# Substitutions in a nanobody against an Acinetobacter ABM domain-containing protein

The target was an ABM domain-containing protein from Acinetobacter.

Target sequence: MVKLSGQLICESEQELNIVIKCLPEHIKLTRQEQGCVSFEVKQSQNPLIWDVHEVFENRQSFENHQRRISGSVWGIKTQHIQRLYEITLD

Starting nanobody, numbered sequentially rather than by an antibody scheme: EVQLVESGGGLVQPGGSLRLSCAASGFTFSNYAMGWFRQAPGQEREFVAAIDNSGGDTDYSDSAEGRFTISRDNAKNTVYLQMNSLKPEDTGVYFCARGEFRGLRGPKIVWGQGTQVTVSS

Modelled complex:
């Protein structure tokens, strides 16, 4: 399994508004991907910080997810937002 | 090597139009979303427009909606931004961006060099 844990860190209200607007569809599409075991993105006690937990069945499913993002409007709109992620392979 | 080269900027009066181009090389252009960002002096770089890899999905910032149109020509490896009804607040350096493939090793962000747009009387 491929597990990703970390934070999406907004540094302005403009960045936060992008995440709030776009995240529901991004979650929906990600959970529909083959090999997505779980995908959780929740706002922390600090409203600018989002806690991210992702689980994919294998390396191929995770890379397919990343490839979809690289072709997507979500990927462009959020690419400048800081991500501090750890990735673990089982 | 991945390269993005913006062009088409210039000086224009309020109400005028400009067409920006971004020539891409070094990657399979049709697999990636493309976007435009801008940065005014003393301001953070801000999102302007995005287009998905197929050209079927687009989105715009509130300030660009209705005035700007993003498009792409996958045969020419080029993304465009048609800017109409330009305002002084549209002044800034416009950057082309490619959708990021992060992989297992983390992010690799690719920006162009930028093209200056100045809207003033």
């Amino acid at each position: 399994m491929v597990k990703l844990s970390g934070q999406l860190i907004c540094e302005s209200e403009q960045e936060l508004n992008i995440v709030i607007k776009c995240l529901p569809e991004h979650i929906k599409l990600t959970r529909q991907e083959q090999g997505c075991v779980s995908f959780e993105v929740k706002q922390s006690q600090n409203p600018l910080i989002w806690d991210v937990h992702e689980v994919f069945e294998n390396r191929q499913s995770f890379e397919n997810h990343q490839r979809r993002i690289s072709g997507s409007v979500w990927g462009i709109k959020t690419q400048h937002i800081q991500r501090l992620y750890e990735i673990t392979l089982d | 090597e991945v390269q993005l080269v913006e062009s088409g900027g210039g000086l224009v009066q309020p109400g005028g139009s400009l067409r920006l181009s971004c020539a891409a090389s070094g990657f399979t252009f049709s697999n990636y979303a493309m976007g435009w960002f801008r940065q005014a002096p003393g301001q953070e770089r801000e999102f302007v427009a995005a287009i998905d890899n197929s050209g079927g999905d687009t989105d715009y910032s509130d300030s660009a909606e209705g005035r700007f149109t993003i498009s792409r020509d996958n045969a020419k490896n080029t993304v465009y931004l048609q800017m109409n009804s330009l305002k002084p607040e549209d002044t800034g350096v416009y950057f082309c961006a490619r959708g990021e493939f992060r992989g297992l090793r983390g992010p690799k962000i690719v920006w162009g060099q930028g093209t200056q747009v100045t809207v003033s009387s």

All structures and outcomes below are computed predictions, and none was checked by experiment.

## Isoleucine 51 to arginine, aspartate 57 to asparagine, aspartate 59 to histidine

In the starting binder's CDR2, Ile51 grazed target Val73, Asp57 packed against it, and Asp59 formed a salt bridge with target Lys77. Replacing all three ranked far lower than the start, which remained the current lead. No reliable binding pose emerged. Losing two negative charges near Lys77 while adding an arginine may have been unfavorable, but the substitutions were not separated.

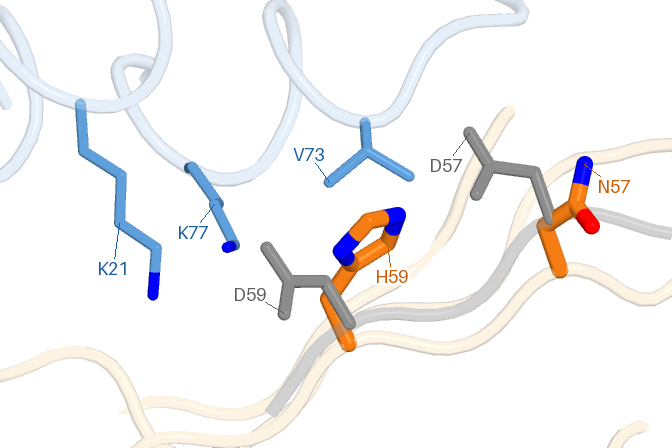
Aspartate 59 to histidine and aspartate 57 to asparagine, with old side chains gray, new ones orange, and target Lys21, Val73 and Lys77 blue. Throughout, dashed lines are the polar contacts of just the one model drawn; the discussion ignores those that don't recur across predictions.

## Aspartate 59 to glutamate

This substitution lengthened the binder's salt-bridge partner for target Lys77 by one methylene. The mutant ranked lower than the current lead. Glu59 lay against target Val73 and Lys77 but paired its charge with Lys21, while binder Phe101 gained a backbone hydrogen bond to target Ser70. Charge alone was apparently insufficient, and the shorter aspartate probably suited Lys77 better.

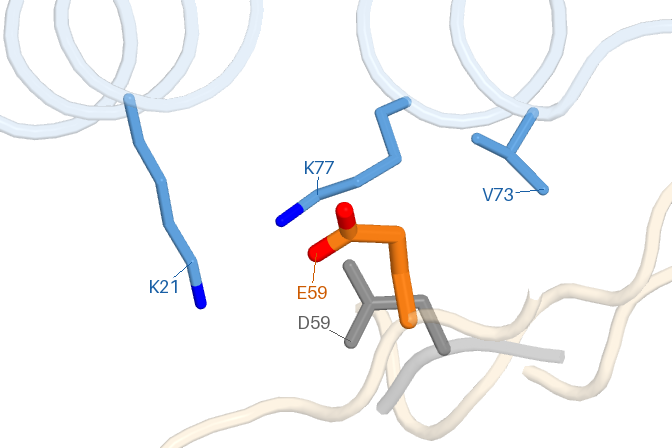
Aspartate 59 to glutamate, with target Lys21, Val73 and Lys77.

## Isoleucine 51 to arginine, arginine 98 to histidine, phenylalanine 101 to tyrosine

Binder Ile51 lightly touched target Val73, Arg98 brushed target Ile76 and Gln79, and Phe101 rested on target Gln66 and Arg67. The combination ranked lower and was dropped. Tyr101 contacted target Gln66 and Ile69 and made a backbone hydrogen bond to Ser70, while the other new residues stayed peripheral. Mixed gains and losses elsewhere left the cause unclear.

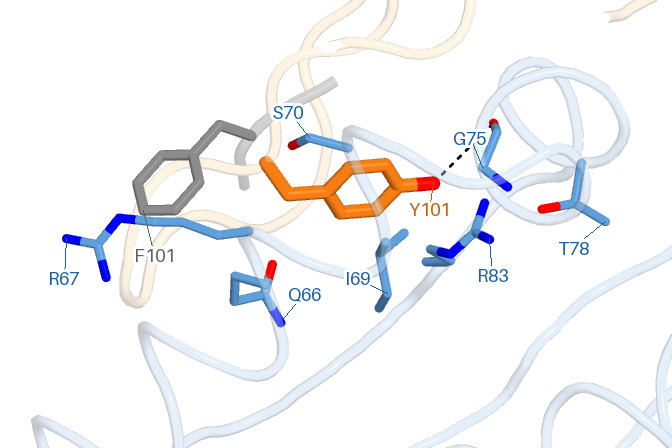
Phenylalanine 101 to tyrosine, with target residues including Gln66, Arg67, Ile69 and Ser70.

## Alanine 33 to lysine, glycine 99 to methionine, leucine 104 to glutamine

Binder Ala33, in CDR1, shared a backbone hydrogen bond with target Ser70 and fitted against Gly71, Ser72 and Ile76. In CDR3, Gly99 skimmed target Ser70, Ile76 and Gln79, and Leu104 contacted target Arg59 and Phe62. The mutant fell far below the current lead and could not be placed with confidence. Crowding by lysine at the snug Ala33 site was one plausible cause.

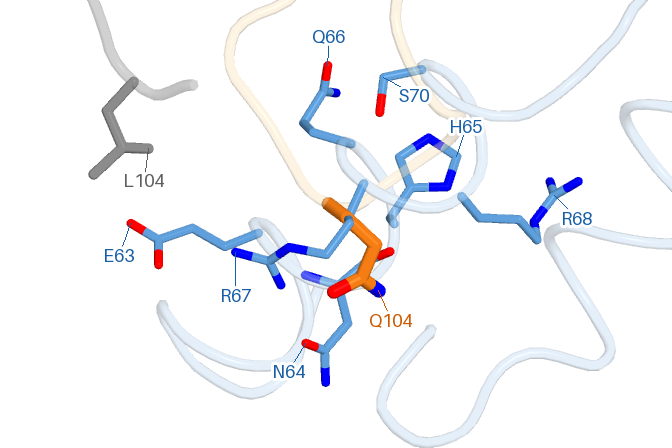
Leucine 104 to glutamine, overlaid on the earlier design's pose, with target Glu63 through Arg68 and Ser70.

## Tyrosine 32 to phenylalanine

Binder Tyr32 leaned on target Ser70. Removing its hydroxyl left the rank about the same, and the substitution was not kept. Phe32 preserved the contact, and framework Phe37 gained one with target His80. The hydroxyl appeared dispensable.

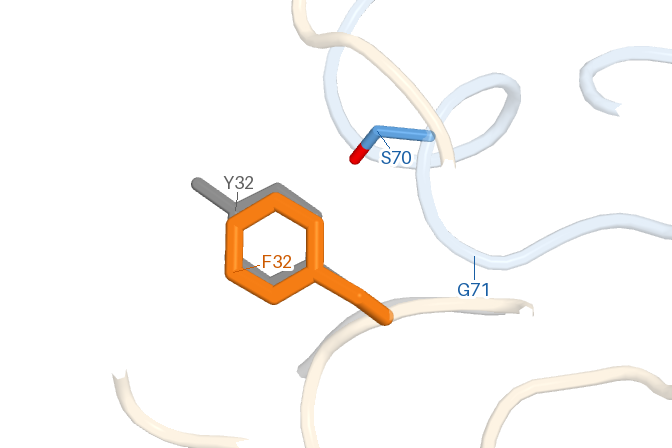
Tyrosine 32 to phenylalanine, with target Ser70 and Gly71.

## Glycine 99 to lysine, glutamate 100 to tryptophan, glycine 103 to phenylalanine

These CDR3 residues made only glancing contacts: Gly99 with target Ser70, Ile76 and Gln79; Glu100 with target Gln66, Ser70 and Gln79; and Gly103 with target Phe62, Gln66 and Ile87. With all three enlarged, the mutant ranked far lower. It had no dependable pose, perhaps because the loop could not accommodate bulk in place of two glycines.

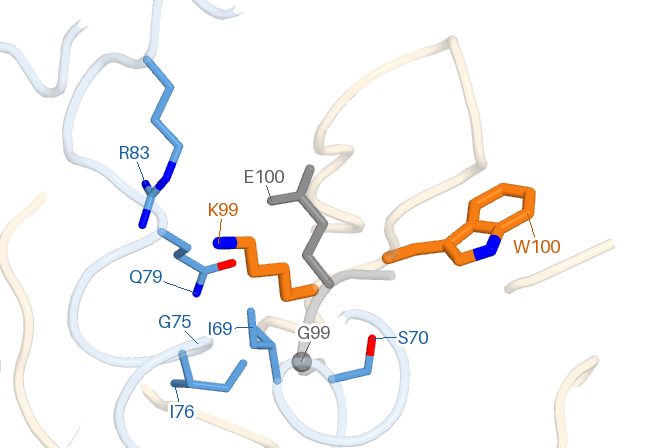
Glycine 99 to lysine and glutamate 100 to tryptophan, with target residues including Ser70, Ile76 and Gln79.

## Tyrosine 32 to arginine, glycine 35 to asparagine, aspartate 59 to asparagine

Binder Tyr32 contacted target Ser70, Gly35 just reached target Ile76, and Asp59 paired with target Lys77. A far lower rank followed, and the modelled complex was uncertain. Neutralizing Asp59 may again have mattered, although either CDR1 substitution could also have been responsible.

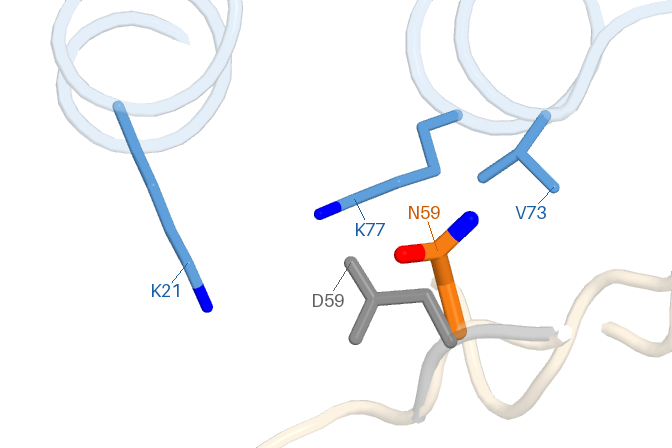
Aspartate 59 to asparagine, overlaid on the earlier design's pose, with target Lys21, Val73 and Lys77.

## Arginine 102 to lysine, arginine 105 to glutamate, isoleucine 109 to valine

Binder Arg102 pressed against target Arg83, bringing two positive charges together. Arg105 had no stable target contact, and Ile109 grazed target Gln79. This mutant ranked far higher and became the current lead, carrying all three substitutions forward.

Lys102 left Arg83 and only brushed target Gln66, Glu105 remained free of steady contacts, and Val109 settled against Gln79. Binder Phe101 exchanged target Arg67 for Ile69 and Gly75 and gained a backbone hydrogen bond to Ser70. Binder Phe47 and Leu104 lost contact with target Ile76 and Arg59, respectively. Reduced repulsion and a better-seated CDR3 probably helped, but no single substitution could be credited.

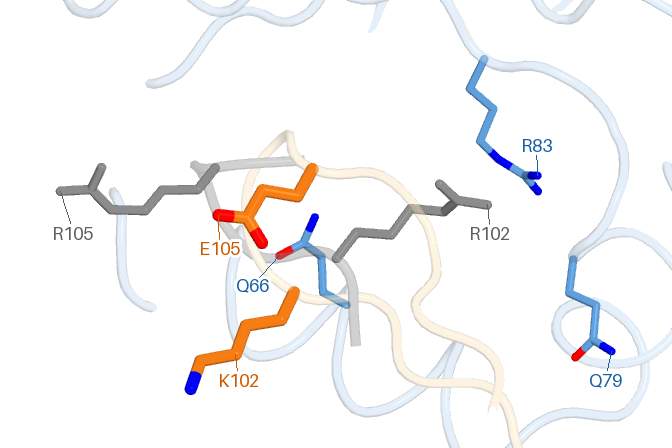
Arginine 102 to lysine and arginine 105 to glutamate, with target Gln66, Gln79 and Arg83.

## Glycine 99 to valine

Lacking a side chain, binder Gly99 scarcely reached target Ser70, Ile76 and Gln79. The valine mutant ranked higher and took over as the current lead. Val99 packed against Ile76 and Gln79, suggesting that a compact hydrophobic group filled a gap beside the target helix.

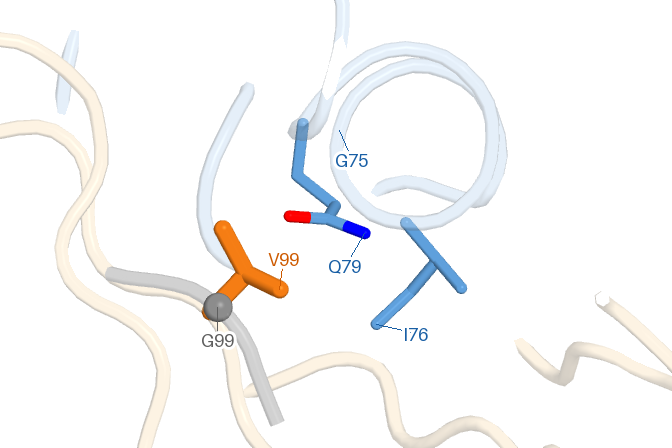
Glycine 99 to valine, with target Gly75, Ile76 and Gln79.

## Valine 99 to leucine

Leucine extended the binder side chain that lay on target Ile76 and Gln79. The mutant ranked lower, so valine stayed. Leu99 kept Gln79 but met target Gly75 instead of Ile76. Binder Ala33, Asp57 and Leu104 each lost a contact, while new ones formed around target Gln79 and Arg83. The longer side chain likely nudged the binder out of position.

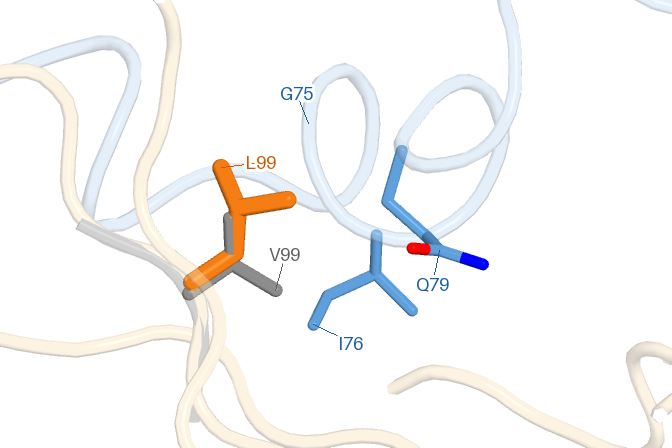
Valine 99 to leucine, with target Gly75, Ile76 and Gln79.

## Glutamate 100 to tryptophan, phenylalanine 101 to asparagine, leucine 104 to tyrosine

In the current lead, Glu100 grazed target Ser70, Phe101 nestled among target Gln66, Ile69, Gly75 and Arg83, and Leu104 now lay along the target strand at Tyr85, Glu86 and Ile87. The triple mutant ranked far lower and gave no trustworthy pose. Exchanging a well-packed ring for a small polar amide was a likely contributor.

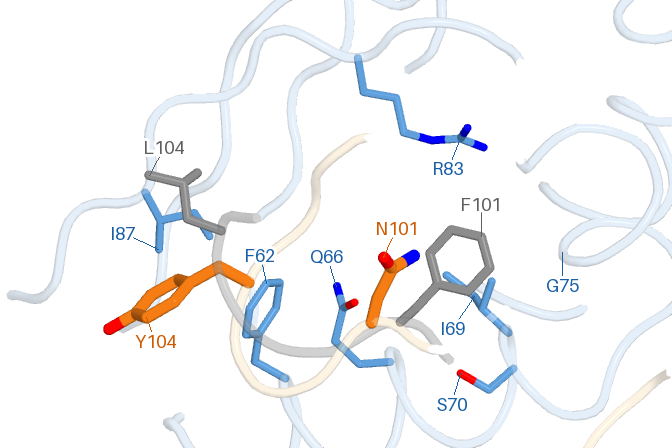
Phenylalanine 101 to asparagine and leucine 104 to tyrosine, with target residues including Gln66, Ile69, Arg83 and Ile87.

## Glutamate 100 to isoleucine

Binder Glu100 made only marginal contact with target Ser70. With isoleucine there, the mutant ranked about level with the current lead and was not adopted. Ile100 was equally peripheral, so the charge probably contributed little.

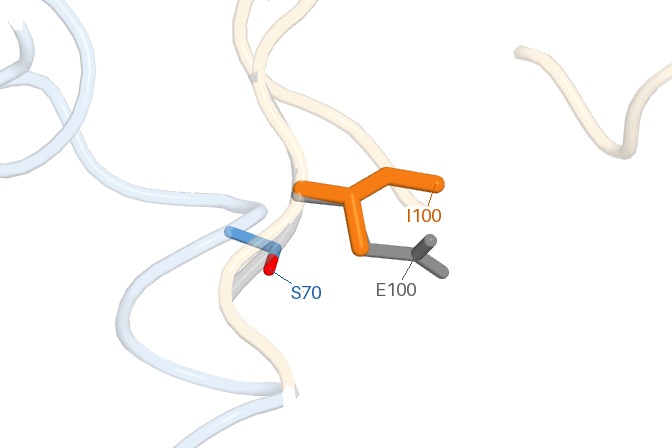
Glutamate 100 to isoleucine, with target Ser70.

## Valine 99 to glycine, phenylalanine 101 to valine, leucine 104 to tyrosine

Binder Val99 covered target Ile76 and Gln79, Phe101 met target Gln66, Ile69, Gly75 and Arg83, and Leu104 spanned target Tyr85 through Ile87. Changing them together placed the mutant far lower. Gly99 gave up its packing, Val101 kept the backbone bond to target Ser70 but lost Gly75 and Arg83, and Tyr104 retained only Ile87. Thinner packing across CDR3 plausibly explained the drop.

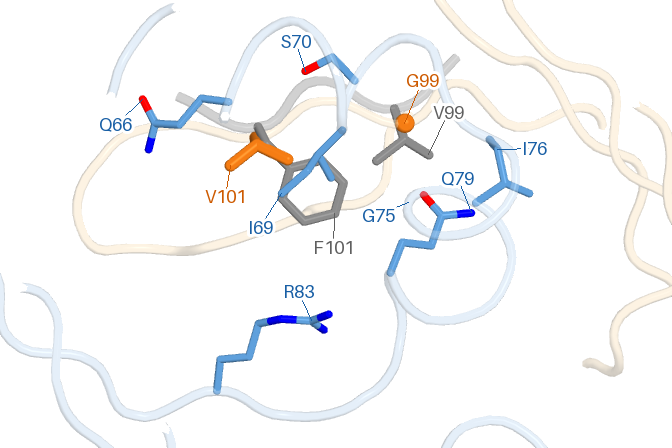
Phenylalanine 101 to valine and valine 99 to glycine, with target residues including Gly75, Ile76, Gln79 and Arg83.

## Aspartate 52 to asparagine, aspartate 57 to methionine, alanine 97 to valine

Binder Asp52 skimmed target Gly71 through Val73, Asp57 rested on Val73, and Ala97 brushed target Ile76. The rank hardly moved, and the current lead stood. Asn52 kept the same light contacts, Met57 only grazed target Glu25 and Val73, and Val97 packed against Ile76. These effects may have been small or may have cancelled.

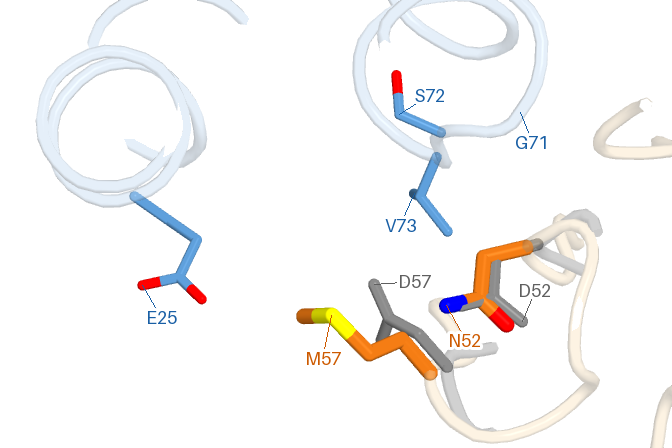
Aspartate 52 to asparagine and aspartate 57 to methionine, with target Glu25, Gly71, Ser72 and Val73.

## Lysine 102 to isoleucine

Binder Lys102 lightly touched target Gln66. The isoleucine mutant ranked about the same and was not retained. Ile102 contacted target Glu63, Gln66 and Arg67, but binder Leu104 lost target Tyr85 and Glu86, possibly offsetting the gain.

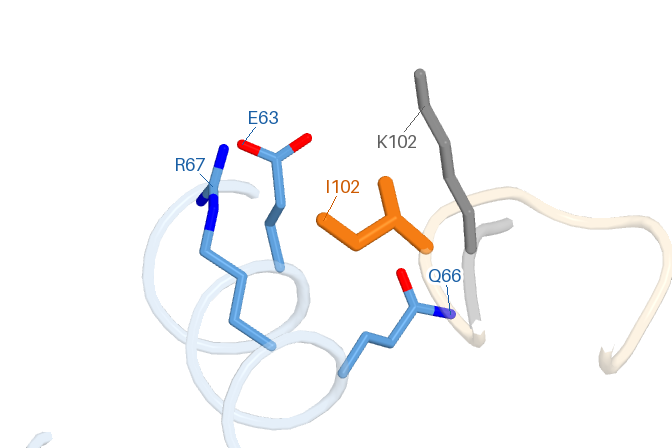
Lysine 102 to isoleucine, with target Glu63, Gln66 and Arg67.

## Tyrosine 32 to phenylalanine, glutamate 100 to glutamine, lysine 102 to isoleucine

Binder Tyr32 lay against target Ser70, Glu100 grazed that serine, and Lys102 brushed target Gln66. The rank was essentially unchanged, leaving the current lead in place. Each new residue reproduced its predecessor's contact, and Ile102 lacked the extra packing it had shown alone. All three positions appeared tolerant of these substitutions.

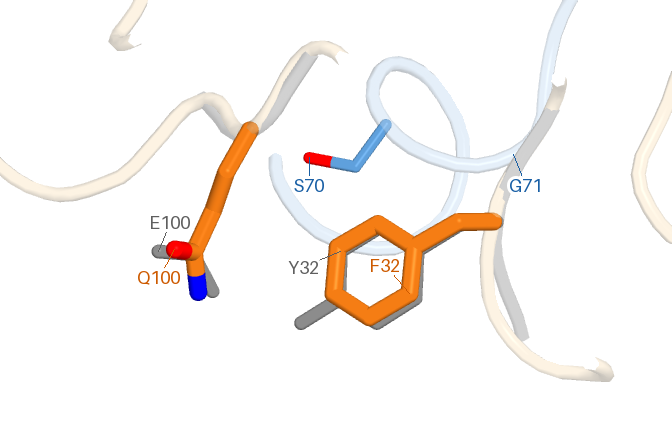
Tyrosine 32 to phenylalanine and glutamate 100 to glutamine, with target Ser70 and Gly71.

## The final design and what the predictions favored

The best design ranked far higher than the start and had a confidently predicted interface. It combined glycine 99 to valine, arginine 102 to lysine, arginine 105 to glutamate and isoleucine 109 to valine.

Final sequence: EVQLVESGGGLVQPGGSLRLSCAASGFTFSNYAMGWFRQAPGQEREFVAAIDNSGGDTDYSDSAEGRFTISRDNAKNTVYLQMNSLKPEDTGVYFCARVEFKGLEGPKVVWGQGTQVTVSS

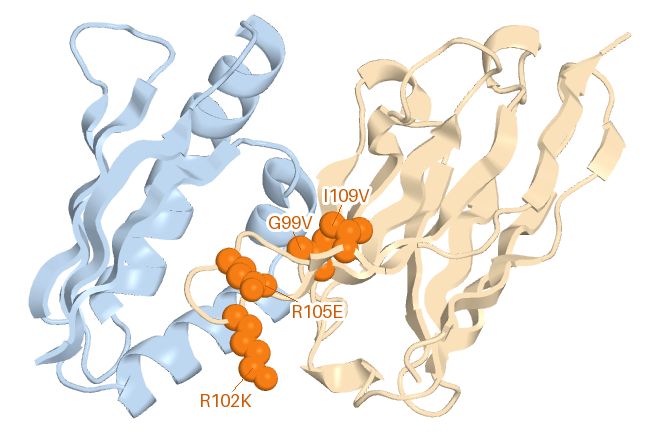
The final complex, with the target pale blue, the binder pale orange and side chains that differ from the start as orange spheres.

The predictions favored closely fitted hydrophobic packing over the target's helical surface. Binder Ala33, Phe37, Phe47, Ala50 and Val99 surrounded target Ile76, while Val99, Pro107 and Val109 covered target Gln79. Position 99 preferred valine to both glycine and leucine. Phe101 against target Gln66, Ile69, Gly75 and Arg83, Leu104 along the target strand, and a small residue at 33 also appeared worth keeping, although each was changed only in combination.

The favored polar contacts were the salt bridge from binder Asp59 to target Lys77 and backbone hydrogen bonds from binder Ala33 and Phe101 to target Ser70, Asn53 to target Gly71, and Gly103 to target Gln66. Binder position 32 accepted either aromatic residue tried, 100 accepted isoleucine or glutamine, and 102 accepted isoleucine.

The predictions argued against lengthening the side chains at binder positions 59 and 99. Less directly, they disfavored neutralizing Asp59, shrinking Phe101, adding bulk at Ala33, Gly35 or Gly103, and holding a positive charge close to target Arg83.